# A nanobody against ribosomal protein bL21

Target, the bacterial large ribosomal subunit protein bL21: MYAVVVTGGKQYRVSEGDVVYVEKLNAEVESTIELDNVLVVSKDNGELVVGKPVVEGAKVSAKVLAQGKEKKVIVFKYKRKKDYRKKQGHRQAYTKIQIEKINA

Starting nanobody, numbered sequentially along the chain: QVQLQESGGGLVQAGGSLRLSCTASGRTDSLIFMGWFRQAPGKEREFVATVYWVDGGTDYADSVKGRFTISRDNAKNTVYLQMNSLKPEDTAVYYCAALAPLGSDYIPYEMYWGQGTQVTVSS

Folding the sequences together gives this model.
Amino acid sequence: MYAVVVTGGKQYRVSEGDVVYVEKLNAEVESTIELDNVLVVSKDNGELVVGKPVVEGAKVSAKVLAQGKEKKVIVFKYKRKKDYRKKQGHRQAYTKIQIEKINA
Amino acid sequence: QVQLQESGGGLVQAGGSLRLSCTASGRTDSLIFMGWFRQAPGKEREFVATVYWVDGGTDYADSVKGRFTISRDNAKNTVYLQMNSLKPEDTAVYYCAALAPLGSDYIPYEMYWGQGTQVTVSS
């Protein structure tokens, strides 16, 4: 089962157990959070649920593993090469989470 | 905001193959997925296959797993549906779909549809 969630203006396609680096969230390390901007759920039975604008009642729970500023932005989503260069003097604020449950 | 151009439908004998293509134009910089849905006469439109823009992951309806393959041309905003081992039950209008946000946020977003292309599988 996969879900597409949006948080911090970015999309993430996640499964249960995934470790994901997202835009900073204001949550304590070791707390559980819910991501409720769920746009798509792909169920194991081959069913695809698309939200209007979100999938009603769908939530993704995750455990906050860390808060930091040292994770570099991952290149798979590079849209404007000029705007993402490895000249790095700035650290990207991030929240490290582990996906616990996709409730759909 | 997003325009979809489909091609590749037609008439084919059972056991045969077809390849559908769909090119997206307009505002394509924040696509969530592109994919294919189909509608047989007297039935609701049903999901067939998707490819996600964020990571290239794919999903398939159970009825087409192992027979259909969705793929993406990274340079052209184009998706393809390779349909093999076609059955009469696959006869439908096939619609390209794209899920894309309206603004700089991913909410709200819309599903954009092509005009559809007929696939007819004869026995």

All structures and effects described here were predicted by a model, and no binding was measured.

## 1. S30G, Y52L, D55E

With S30G, Y52L and D55E, predicted binding was much weaker than for the starting template. In the template's CDR2, Y52 lay against target V4, R13 and V40, and D55 formed a salt bridge with that R13. S30, in CDR1, only grazed target Q11. The mutant could not be placed reliably. Losing the aromatic ring may have mattered, although the swaps cannot be separated.

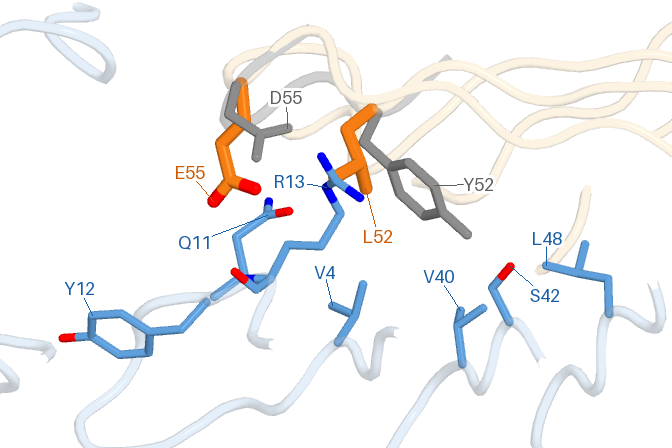
Y52L and D55E laid onto the template's pose near target V4, R13 and V40, with old side chains gray, new ones orange and target residues blue. The close-ups each come from a single predicted structure, whose polar contacts are dashed; the description keeps to bonds found in a majority of the models.

## 2. L31H, F33I, D59N

The mutant carrying L31H, F33I and D59N came out far behind in the prediction, with no dependable binding position. CDR1's F33 had covered a hydrophobic patch of target strand residues, V40, L48 and V50, which the smaller isoleucine might not span. L31 had made a backbone hydrogen bond to target Q11, and CDR2's D59 a hydrogen bond to target S42.

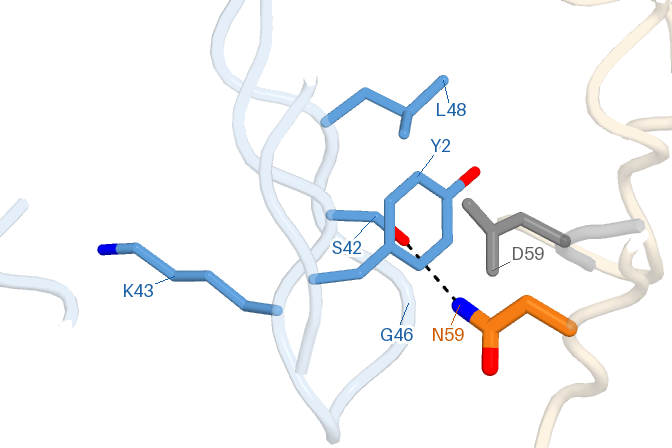
D59N beside target Y2, S42 and L48.

## 3. D29E, Y52L, Y109R

D29E, Y52L and Y109R sent computed binding sharply down, leaving the arrangement uncertain. D29 had no consistent partner. Y109, in CDR3, had rested against target L39, G51 and P53 and hydrogen-bonded to their backbone. Arginine put a charge there, while Y52L again removed the ring beside target R13.

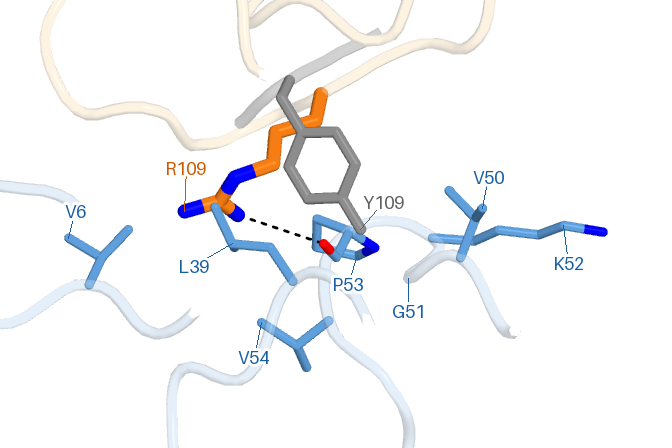
Y109R near target L39, G51 and P53.

## 4. D59F, Y109E

The predicted effect of D59F with Y109E was strongly negative, and no convincing complex emerged. Phenylalanine cannot reproduce D59's hydrogen bond to target S42, and glutamate brought a charge to the largely nonpolar surface under Y109. Either could have been costly.

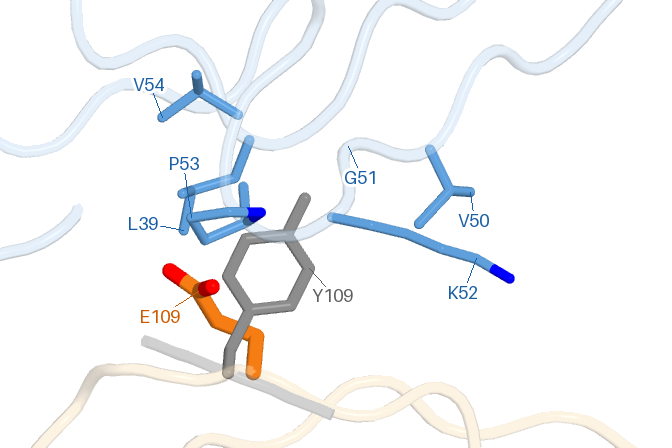
Y109E near target L39, G51 and P53.

## 5. L31I, V54I, Y109A

L31I, V54I and Y109A came out ahead in the prediction, and this mutant became the template. In CDR2, V54 had contacted target Q11, whereas the larger I54 also reached Y12 and R13. CDR3's I107 gained target V6. However, I31 lost the backbone hydrogen bond to target Q11, and A109 merely brushed target P53. The added contacts may have outweighed these losses. Evidently Y109's hydrogen bonds were dispensable in this combination.

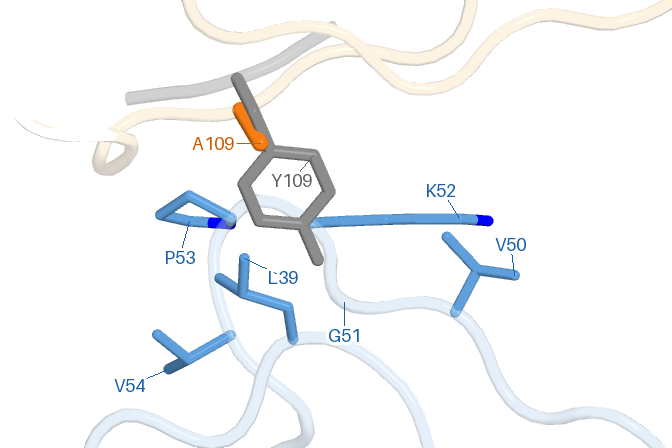
Y109A beside target L39, G51 and P53.

## 6. P101F, I107L

Predicted binding was far weaker after P101F and I107L, both in CDR3. P101 had no regular partner, and F101 reached target L39. But where I107 had sat against target V6, N37 and L39, L107 met V54 instead. The nanobody's Y106 also lost target Q11. Replacing a rigid proline or changing the branching at 107 may have rearranged the loop.

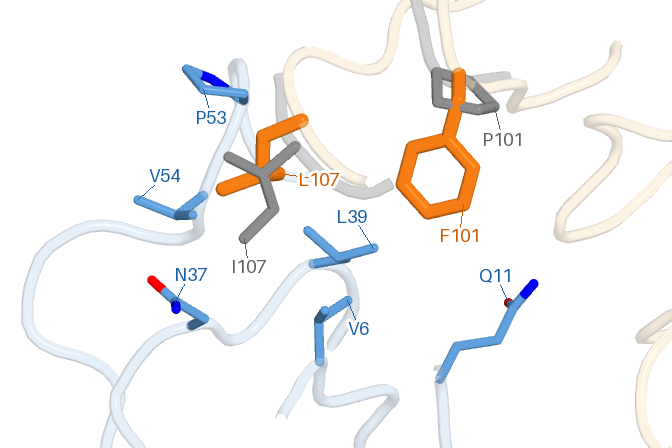
I107L and P101F among target V6, N37, L39 and V54.

## 7. F33Y, A109L

F33Y together with A109L was expected to hurt greatly, and the model found no trustworthy placement. Tyrosine added a hydroxyl to the ring covering target V40, L48 and V50, where a polar group could be hard to bury. Leucine added bulk where alanine had scarcely met target P53.

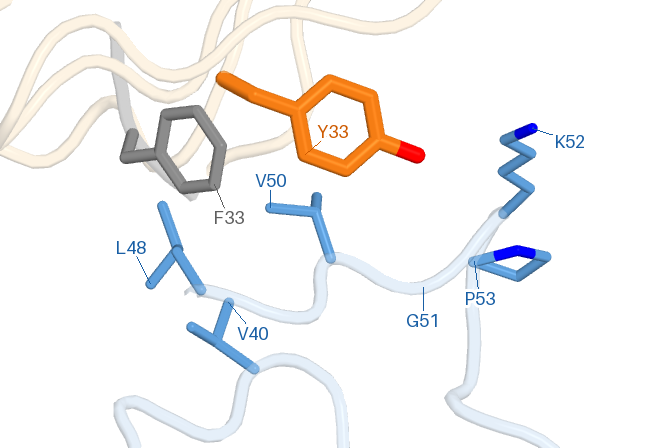
F33Y at target V40, L48 and V50.

## 8. Y106Q, A109Y

Computed binding went down steeply with Y106Q and A109Y. CDR3's Y106 had leaned on target V6 and Q11, while Q106 only skimmed G9. The restored Y109 contacted target L39 and hydrogen-bonded to Q11 rather than to its original backbone partners. I107 lost target V6 and L39, suggesting that the new hydrogen bond did not compensate for poorer hydrophobic packing.

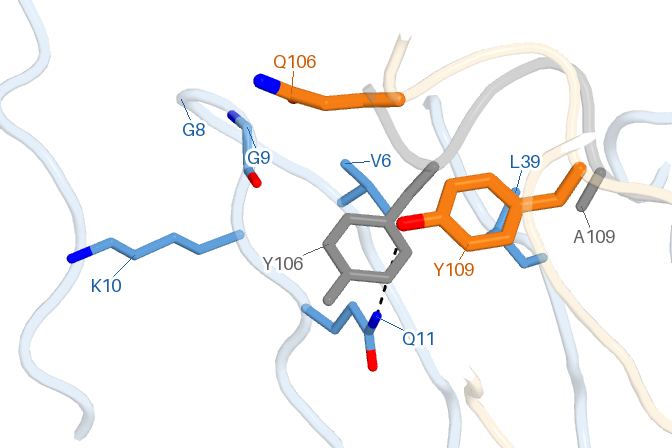
Y106Q and A109Y near target V6, G9, Q11 and L39.

## 9. T50V, I54Q

The predicted effect of T50V and I54Q, both in CDR2, was positive, making this the new template. T50 had made only slight contact with target Y2, whereas the nanobody's V50 settled against target L48. Exchanging a hydroxyl for a methyl plausibly suited that nonpolar neighbor, though the swap was not tested alone. Q54 retained just a light touch on target Q11, so I54's broader contacts were not essential. In this template, Y52 and D59 both hydrogen-bonded to target Y2.

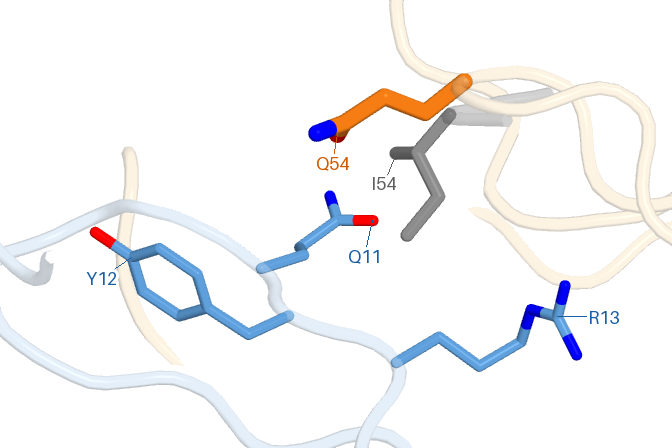
I54Q beside target Q11, Y12 and R13.

## 10. F33L, Y52F, P108F

F33L, Y52F and P108F left the mutant far behind in the prediction. L33 hardly reached target V40 and gave up L48 and V50. F52 stayed against target Y2, V4 and R13 but lacked the hydroxyl for bonding to Y2. In CDR3, F108 kept proline's contact with target P53 and added V54, yet neighboring I107 lost target V6, N37 and L39.

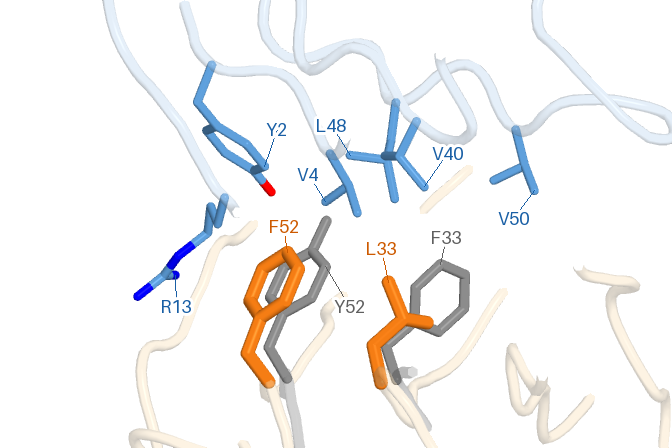
Y52F and F33L facing target Y2, V4, R13, V40, L48 and V50.

## 11. Y52G, D55E, G57L

Y52G, D55E and G57L made predicted binding much weaker, with no clear docking position. All three CDR2 positions had bordered target R13, G57 only marginally. Glycine removed Y52's entire side chain, glutamate lengthened the salt-bridging acid, and leucine may have crowded the loop.

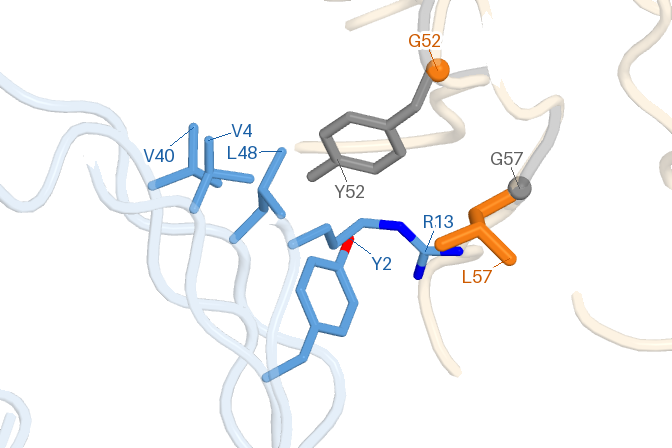
Y52G and G57L laid onto the template's pose near target Y2, V4 and R13.

## 12. D55W, P108V

For D55W plus P108V, computed binding fell a long way. W55 lay against target V4 and R13 but could not supply aspartate's salt bridge. V108 still met target P53, while I107 again lost target V6, N37 and L39. Proline's rigidity may have helped position its neighbor.

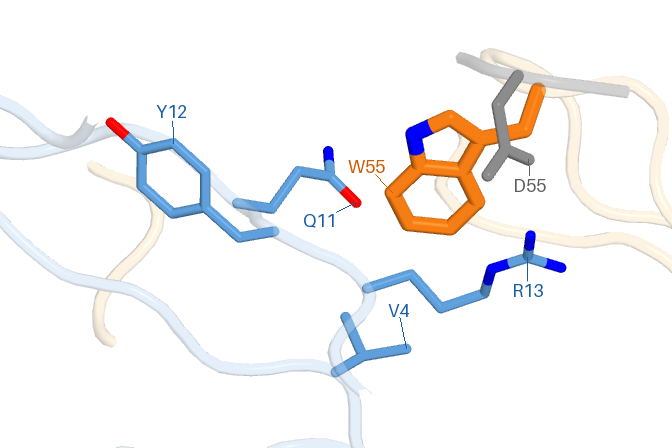
D55W beside target V4 and R13.

## 13. S30D, F33D, G57W

The combination of S30D, F33D and G57W was expected to hurt badly and yielded no reliable complex. S30 had no lasting contact, and G57 had little with target R13. F33D is the easiest to rationalize, since it replaced the ring over target V40, L48 and V50 with a small charged group.

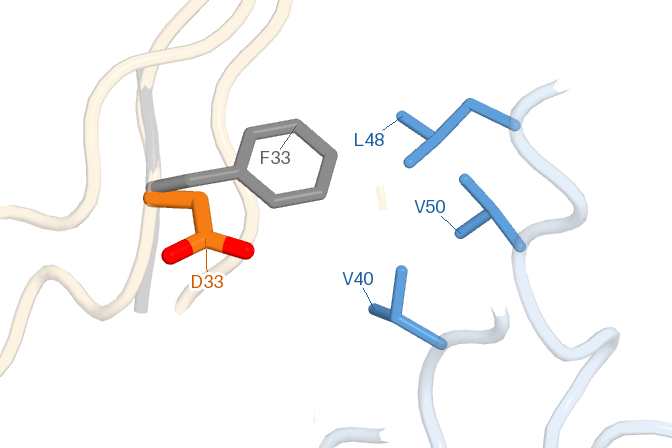
F33D laid onto the template's pose at target V40, L48 and V50.

## 14. Y52V, D59E

With Y52V and D59E, the predicted effect was heavily negative and the binding position unresolved. Both original residues had hydrogen-bonded to target Y2, and D59 also to S42. Valine lacks tyrosine's reach and hydroxyl, while glutamate's extra carbon may have misaligned the acid.

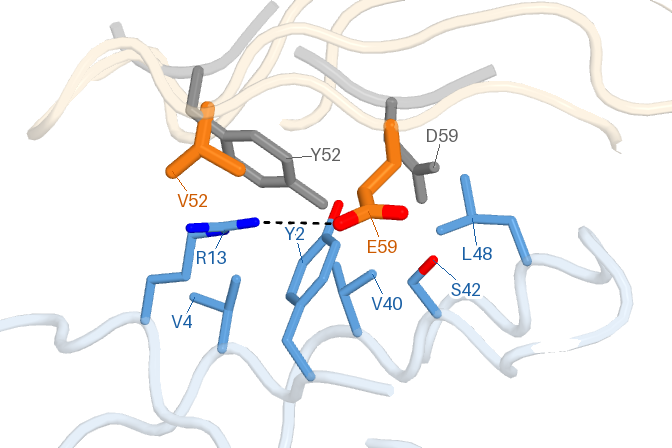
Y52V and D59E near target Y2, R13 and S42.

## 15. F33I, Y52F, D59Y

Predicted binding was far weaker with F33I, Y52F and D59Y. Y59 spread across target S42, K43, G46, E47 and L48, hydrogen-bonding to the backbone of K43, G46 and E47. Meanwhile, I33 kept only target V40, and F52 lay against target V4, R13 and V40. Neither 52 nor 59 held target Y2 any longer. The extensive new contacts apparently could not replace the old ones.

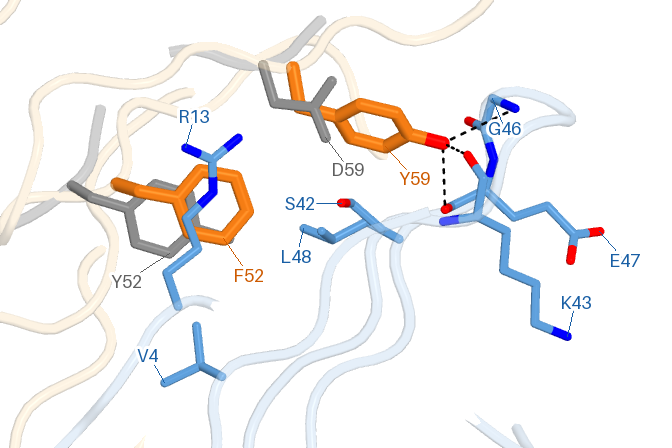
D59Y and Y52F among target V4, R13, S42, K43, G46 and E47.

## 16. V50L, D59S, P108F

V50L, D59S and P108F came out well behind in the prediction. L50 still contacted target L48, but F33 no longer did, possibly through crowding. S59 kept the hydrogen bond to target Y2 and lost the one to S42. F108 remained on target P53, while I107 lost target V6 and N37.

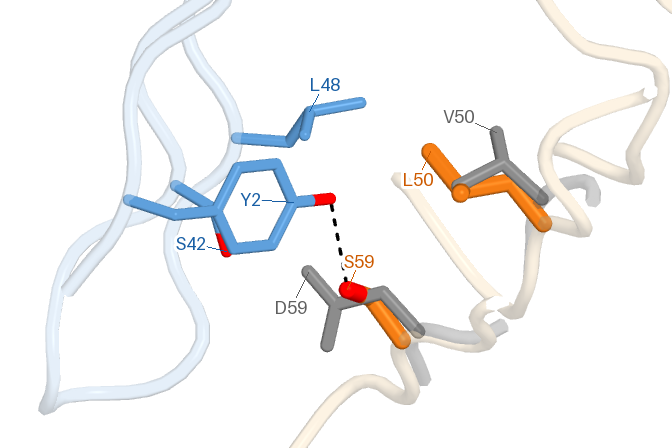
D59S and V50L near target Y2, S42 and L48.

## What the predictions favor

The best design was mutant 9, carrying L31I, T50V, I54Q and Y109A, with the glutamine replacing the original V54. Its predicted binding was much stronger than the starting nanobody's, and its modelled interface was moderately confident.

Final sequence: QVQLQESGGGLVQAGGSLRLSCTASGRTDSIIFMGWFRQAPGKEREFVAVVYWQDGGTDYADSVKGRFTISRDNAKNTVYLQMNSLKPEDTAVYYCAALAPLGSDYIPAEMYWGQGTQVTVSS

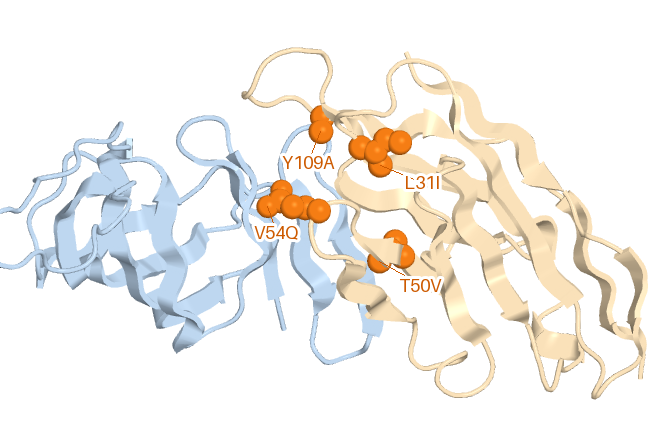
The final complex, with the target pale blue, the nanobody pale orange and side chains that differ from the start as orange spheres.

Because swaps always came in groups, preferences at individual positions remain inferences. The predictions favor nonpolar cover for the target's V40, L48 and V50: phenylalanine at nanobody position 33, supported by F47 and a compact valine at 50 against target L48, and by L99 and M111 against target V50.

At the more polar part of the site, they favor tyrosine at 52, whose ring met target Y2, V4 and R13 and whose hydroxyl could bond to Y2. Short acids were preferred at 55, for the salt bridge to target R13, and at 59, for hydrogen bonds to target Y2 and S42.

In CDR3, they favor isoleucine at 107 against target V6, N37 and L39, with proline at 108 against target P53. Alanine sufficed at 109, and position 54 accepted either nonpolar or polar side chains. The changes to avoid are smaller or more polar residues at 33, loss of tyrosine at 52, replacement of either aspartate, and CDR3 swaps that gain contacts while dislodging I107.